# Side-chain substitutions in a nanobody against a phage tail protein

The site on this phage tail protein mixes aromatic and aliphatic side chains with charged groups and exposed backbone. A binder has to cover the nonpolar surface while compensating the polar groups for the water it displaces. Here the binder was a 119-residue nanobody (VHH).

Target sequence: MAKTCTTSEGDLLDTLCQHYYGHLTGTVEAVLDANQGLANEAQPFRAGVRILLPELPMTASETLQLWD

Starting nanobody: EVQLVESGGGLVQAGGSLRLSCAASGFTLSDYLTYWYRQAPGKQRVVVASINIFSNTDYSNSVKGRFTISRDNAKNTVYLQMNSLKPEDTAVYYCARSDPDGGLGGLHWGQGTQVTVSS

Folding the sequences together gives this model.
Amino acid sequence: MAKTCTTSEGDLLDTLCQHYYGHLTGTVEAVLDANQGLANEAQPFRAGVRILLPELPMTASETLQLWD
Amino acid sequence: EVQLVESGGGLVQAGGSLRLSCAASGFTLSDYLTYWYRQAPGKQRVVVASINIFSNTDYSNSVKGRFTISRDNAKNTVYLQMNSLKPEDTAVYYCARSDPDGGLGGLHWGQGTQVTVSS
Repeated sequence: MAKTCTTSEGDLLDTLCQHYYGHLTGTVEAVLDANQGLANEAQPFRAGVRILLPELPMTASETLQLWD
Repeated sequence: EVQLVESGGGLVQAGGSLRLSCAASGFTLSDYLTYWYRQAPGKQRVVVASINIFSNTDYSNSVKGRFTISRDNAKNTVYLQMNSLKPEDTAVYYCARSDPDGGLGGLHWGQGTQVTVSS
């Protein structure tokens, strides 16, 4: 099941993935694959970009906290 | 207003169990990565468990196999089931929500609930 988010001005895709998934293993790639044309959007993002957040396979994650 | 309110802490003998609750208001809990942190006396807060927007969970090595994080979306509440408690688990336990829009510290914190494990 997918979820969506909407960017704020200055967001970076890897930072968003860290915030929603809790890790970066395969997450940025999965989000780019799920969002037509997102790879062509300039980063940092403008506010208001809608991003589909796909569910990853459960075996893909190795989670440590980068934000403590 | 974003609020996180922890409950369920208390005094328990070593080997015992407790279940902590974190009730969220002002936002939908399943839209965010949620953590349990703990802070032992004189120590820094450290993460013990997390649950992401897809219900994938992770644990620190010190609690893996003993603690279980879970979420009840209908009650907008996250839980920490703590089994086989040890004196070193004594701490204030905090619920925290990720803040993907930035802001100071990158987390929204609850007030904390004290867990004391006696030997």

All structures and effects came from computation, and none from experiment. Residues are numbered sequentially along each chain, not by an antibody scheme. Each mutant was made from, and compared with, the working design, meaning the best design up to that point.

## S98L

The predicted effect of S98L, in CDR3, was negative. The serine had hydrogen-bonded to the backbone and side chain of target H19. Leucine is larger and has no hydroxyl, so it probably suited this polar contact poorly, although the mutant could not be placed reliably on the target.

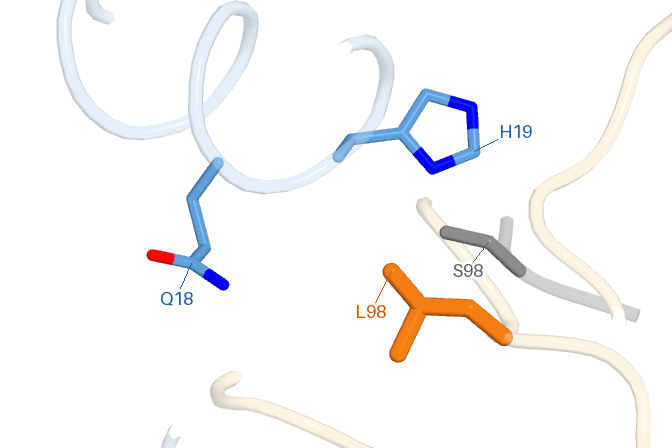
S98L is shown near target Q18 and H19, with the old side chain gray, the new one orange and target residues blue. These views use one predicted model apiece and draw its polar contacts as dashes; the text follows the consensus of the predictions, so the two can differ.

## I53T

Predicted affinity fell with I53T in CDR2. Isoleucine had rested against target K3, Y20 and L53, and the mutant's binding position was uncertain. The shorter, polar threonine presumably offered less to this largely hydrophobic patch.

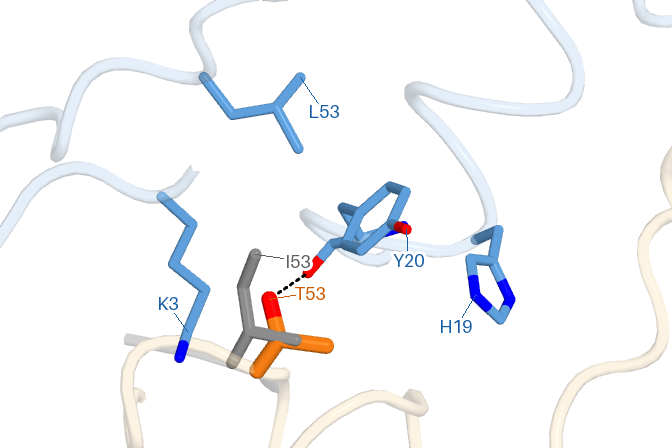
I53T is shown with target K3, H19, Y20 and L53.

## S30A and F54V

Combining S30A in CDR1 with F54V in CDR2 made the nanobody less likely to bind, by the model. S30 had bonded to target K3 through its backbone, which alanine retains, while F54 had covered target A2, K3, Y21, L53, P54 and E55. Loss of the ring seems the likelier cause, but neither substitution was tested alone and no dependable complex emerged.

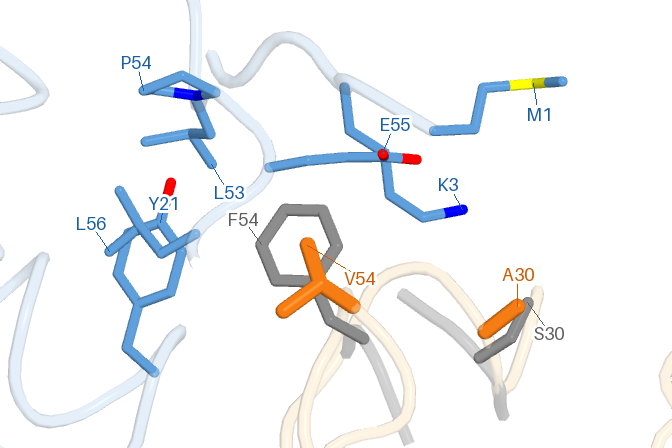
F54V and S30A are shown with target M1, K3, Y21 and L53 to L56.

## N52A

N52A, also in CDR2, lowered predicted affinity. Asparagine had lain against target Y21 and hydrogen-bonded to its backbone. A methyl group cannot replace an amide in such a bond, which may explain the decline, though the mutant's own contacts were unresolved.

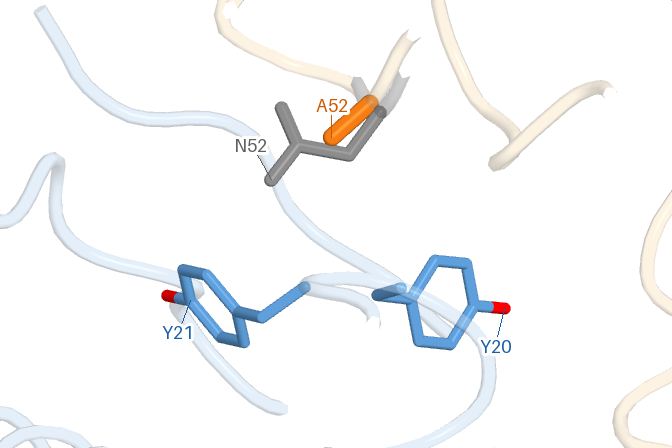
N52A is shown beside target Y20 and Y21.

## P100L

In CDR3, P100L had a negative predicted effect. Proline had packed against target H19 and Y20, and the leucine mutant found no well-defined position. Releasing proline's constraint on the backbone may have been costly in this particular sequence background.

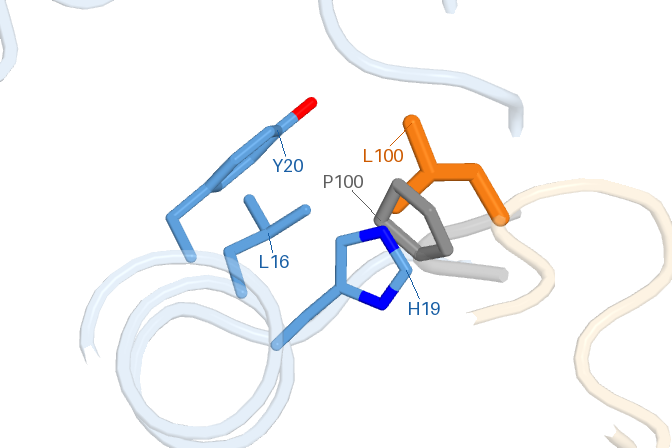
P100L is shown with target L16, H19 and Y20.

## L33F

With L33F in CDR1, predicted affinity fell sharply. Leucine had fitted against target H19 and G22. Packing on a glycine means approaching the main chain closely, so there may have been little room for a rigid ring. The modelled complex was too uncertain to confirm this.

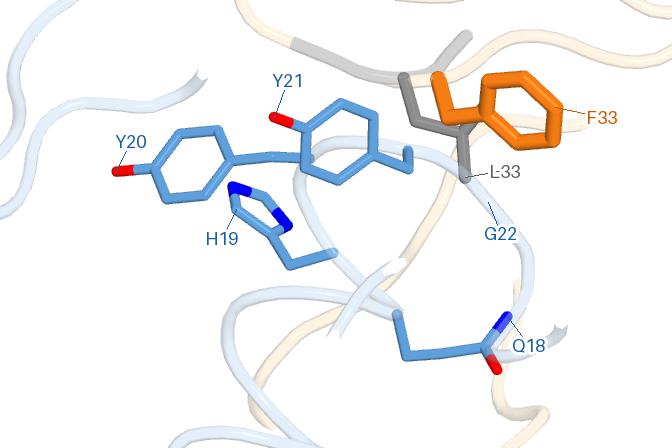
L33F is shown against target Q18 to G22.

## L33W and D58N

The mutant carrying L33W and the CDR2 substitution D58N was much less likely to bind, by the model. L33 had sat on target H19 and G22, whereas D58 had only grazed target L64. Crowding by tryptophan would agree with the phenylalanine result, but the mutant had no trustworthy placement, and removing the charge at position 58 could also have contributed.

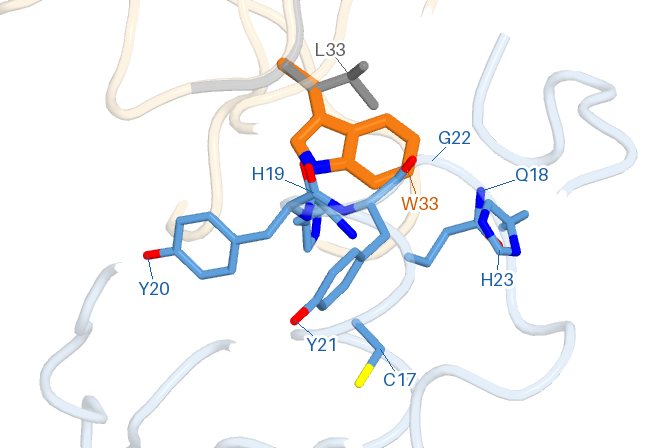
L33W, laid onto the earlier design's pose, is shown with target C17 to H23.

## L33Y

L33Y was negative in its predicted effect, though less severely than L33F. Again, leucine's fit against target H19 and G22 gave way to an ill-defined complex. Every aromatic tried here fared worse, suggesting a preference for a smaller aliphatic side chain. The starting sequence remained the working design.

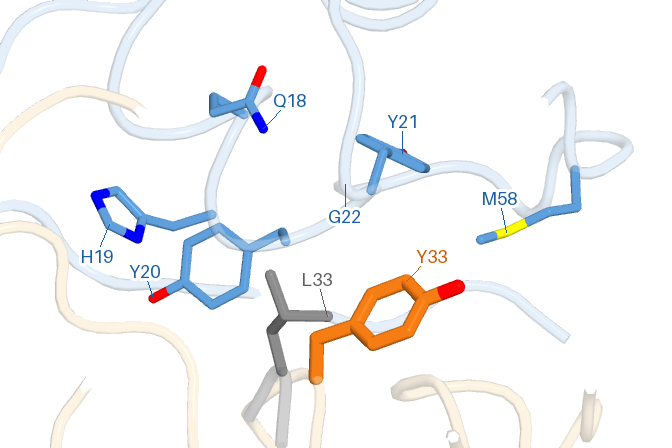
L33Y is shown with target Q18 to G22 and M58.

## G105L

Predicted affinity rose with G105L in CDR3, and this mutant became the working design. Glycine had made no persistent contact, and leucine only brushed target L64 and Q65. Elsewhere, target D68 gained a salt bridge with binder R38, packing with binder V46 and a hydrogen bond with binder S62. The benefit may therefore have been indirect, through better seating of the target's C-terminal end.

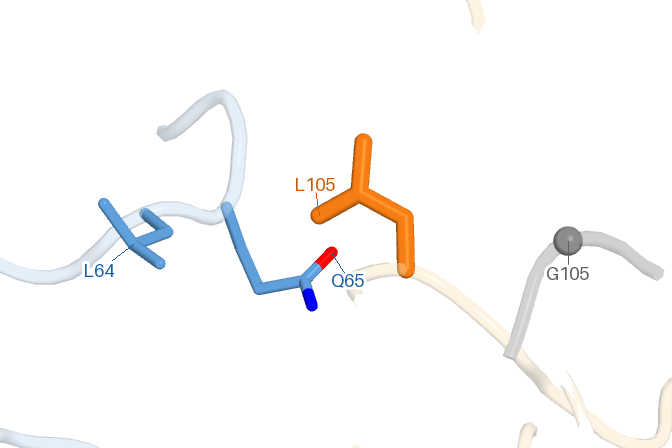
G105L is shown near target L64 and Q65, with the old binder laid onto the new pose.

## Y35F

Y35F, in CDR1, had a positive predicted effect and was carried forward with G105L. Tyrosine had leaned on target Q65, whereas phenylalanine met target L64 and W67. Removing the hydroxyl probably made the ring a better partner for these hydrophobic residues. Binder L33 gained packing with target G22 and W67, and binder Y37 bonded to the W67 backbone. The improvement came despite the loss of the links from binder R38 and S62 to target D68, and from binder V47 to W67.

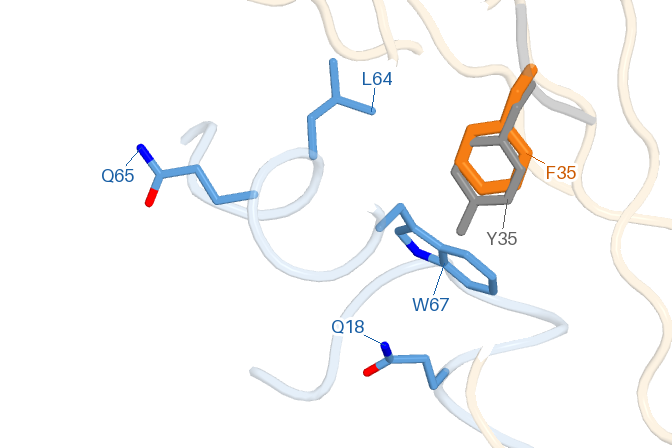
Y35F is shown with target Q18, L64, Q65 and W67.

## F35W and G103S

Together, F35W and the CDR3 substitution G103S caused a large fall in predicted affinity. Tryptophan kept no stable contact where phenylalanine had met target L64 and W67, and serine merely skimmed target H19, to which the glycine backbone had bonded. The nanobody shifted, bringing its L104 onto target T15 but parting its L33 and Y37 from target W67 and its V47 from target L64. Excess bulk at 35 or reduced flexibility at 103 could have been responsible.

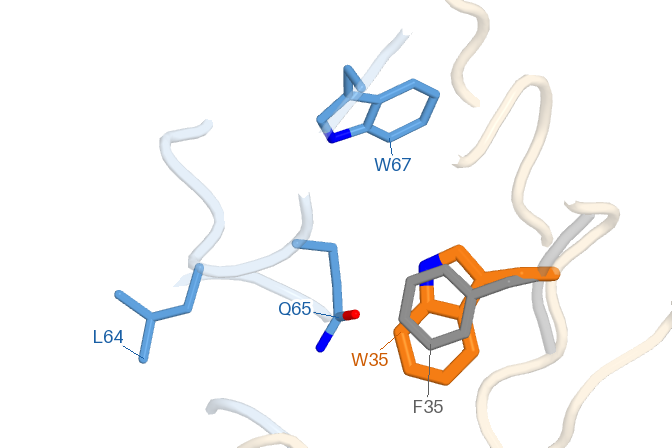
F35W is shown with target L64, Q65 and W67.

## N56E

By the model, N56E in CDR2 left the nanobody far less likely to bind. Asparagine had packed against target M58, and no reliable arrangement was found for the mutant. A longer, charged side chain may have been costly to desolvate beside methionine.

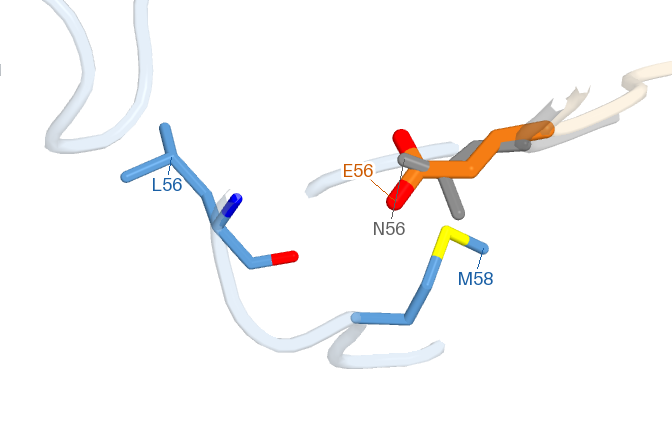
N56E is shown near target L56 and M58.

## D99L

The predicted effect of D99L in CDR3 was strongly negative. Aspartate had made only marginal contact with target H19, and the mutant's placement was uncertain, so the contacts do not explain so large a change. The aspartate may have helped to shape the loop.

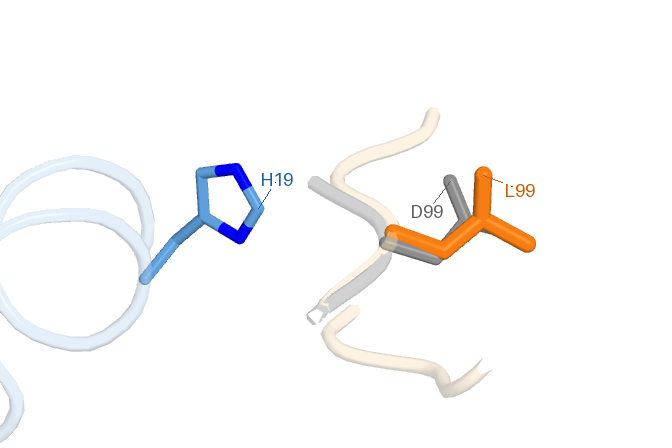
D99L is shown beside target H19.

## D31Q

Predicted affinity dropped steeply with D31Q in CDR1. Aspartate had formed a salt bridge with target K3, while the neutral glutamine only just reached target Y20. Losing the charge pair with little in return is a plausible explanation.

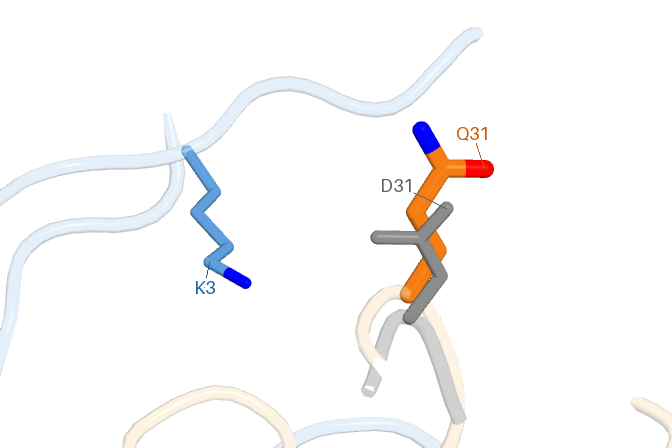
D31Q is shown beside target K3.

## F35L and P100L

Pairing F35L with P100L raised predicted affinity greatly, and both entered the working design. L35 kept contact with target W67 but not L64. Where proline had met target H19 and Y20, L100 reached across target D11, T15, L16 and H19. Binder Y32 gained packing and binder S98 a hydrogen bond with H19, and binder V47 returned to W67. Lost were the salt bridge from binder D31 to target K3, the packing of binder L33 on H19, and the bond from binder D101 to target S8.

Broader coverage of the target helix may have outweighed these losses. Yet P100L alone had been unfavorable in the starting sequence, and F35L was never tested alone, so neither can take sole credit. The value of L100 may have depended on the leucines at 35 or 105.

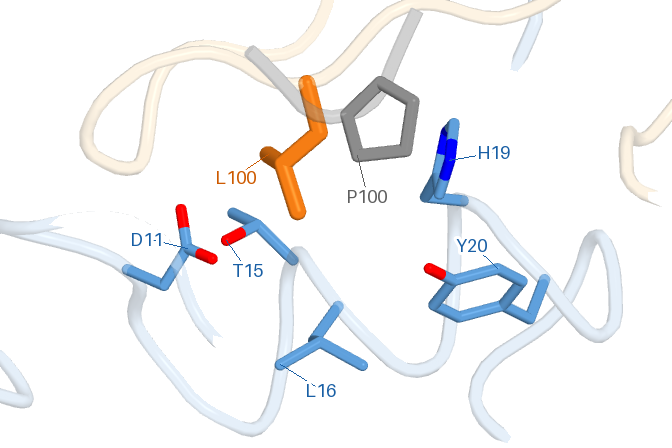
P100L is shown with target D11, T15, L16, H19 and Y20.

## Y59T and S98L

Y59T in CDR2, combined with S98L, had a strongly negative predicted effect. Position 59 stayed in glancing contact with target L64. L98 still packed on target H19 and W67 and bonded to H19 through its backbone, but lacked serine's side-chain hydrogen bonding. Binder L105 gained target T15, while binder L100 lost target D11 and binder G103 lost a main-chain bond to target G10. Given the earlier S98L result, a disturbed CDR3 seems likely, although Y59T may have contributed.

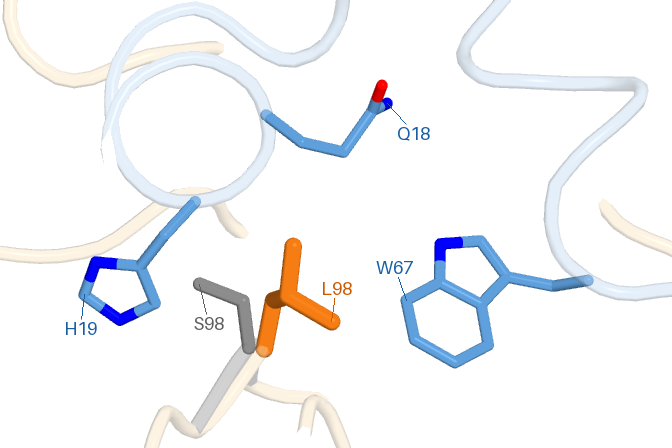
S98L is shown with target Q18, H19 and W67.

## The design carrying Y35L, P100L and G105L

The best design overall carried G105L, P100L and Y35L, the last reached by way of phenylalanine. By the model, it was far more likely to bind than the starting nanobody, and its interface was predicted with confidence.

Final sequence: EVQLVESGGGLVQAGGSLRLSCAASGFTLSDYLTLWYRQAPGKQRVVVASINIFSNTDYSNSVKGRFTISRDNAKNTVYLQMNSLKPEDTAVYYCARSDLDGGLLGLHWGQGTQVTVSS

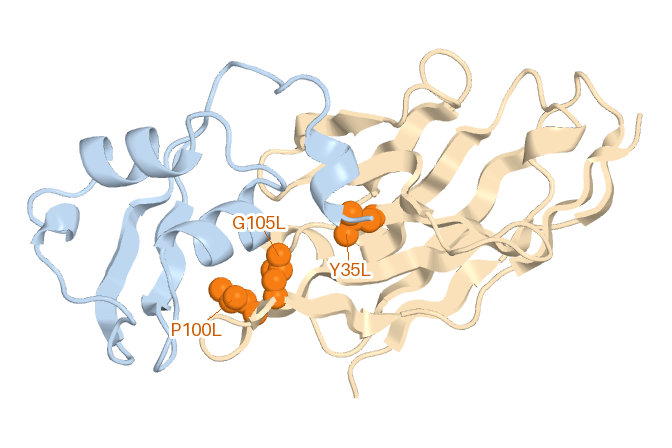
The final complex is shown with the target pale blue, the binder pale orange and the side chains that differ from the start as orange spheres.

## What this target wants from a binder

The predictions favored hydrophobic coverage held in register by hydrogen bonds, many of them to backbone. Around target K3, Y20 and Y21, this meant a branched nonpolar residue at binder position 53, an amide at 52 and probably an aromatic ring at 54. The helix bearing target H19 was best served by serine at 98 and, alongside the other retained substitutions, leucine at 100, with binder G103 bonding to the adjacent target loop. Target W67 was enclosed by binder L33, L35, Y37, V47, L105 and L107, with a moderately sized nonpolar side chain preferred at 35.

The predictions disfavored aromatics at binder position 33, leucine at 98 or 99, threonine at 53, alanine at 52, glutamate at 56 and possibly tryptophan at 35. They favored aspartate over glutamine at 31, although its salt bridge was absent from the final complex. They also suggested that a substitution that is unfavorable alone can belong to a better design once other positions have changed.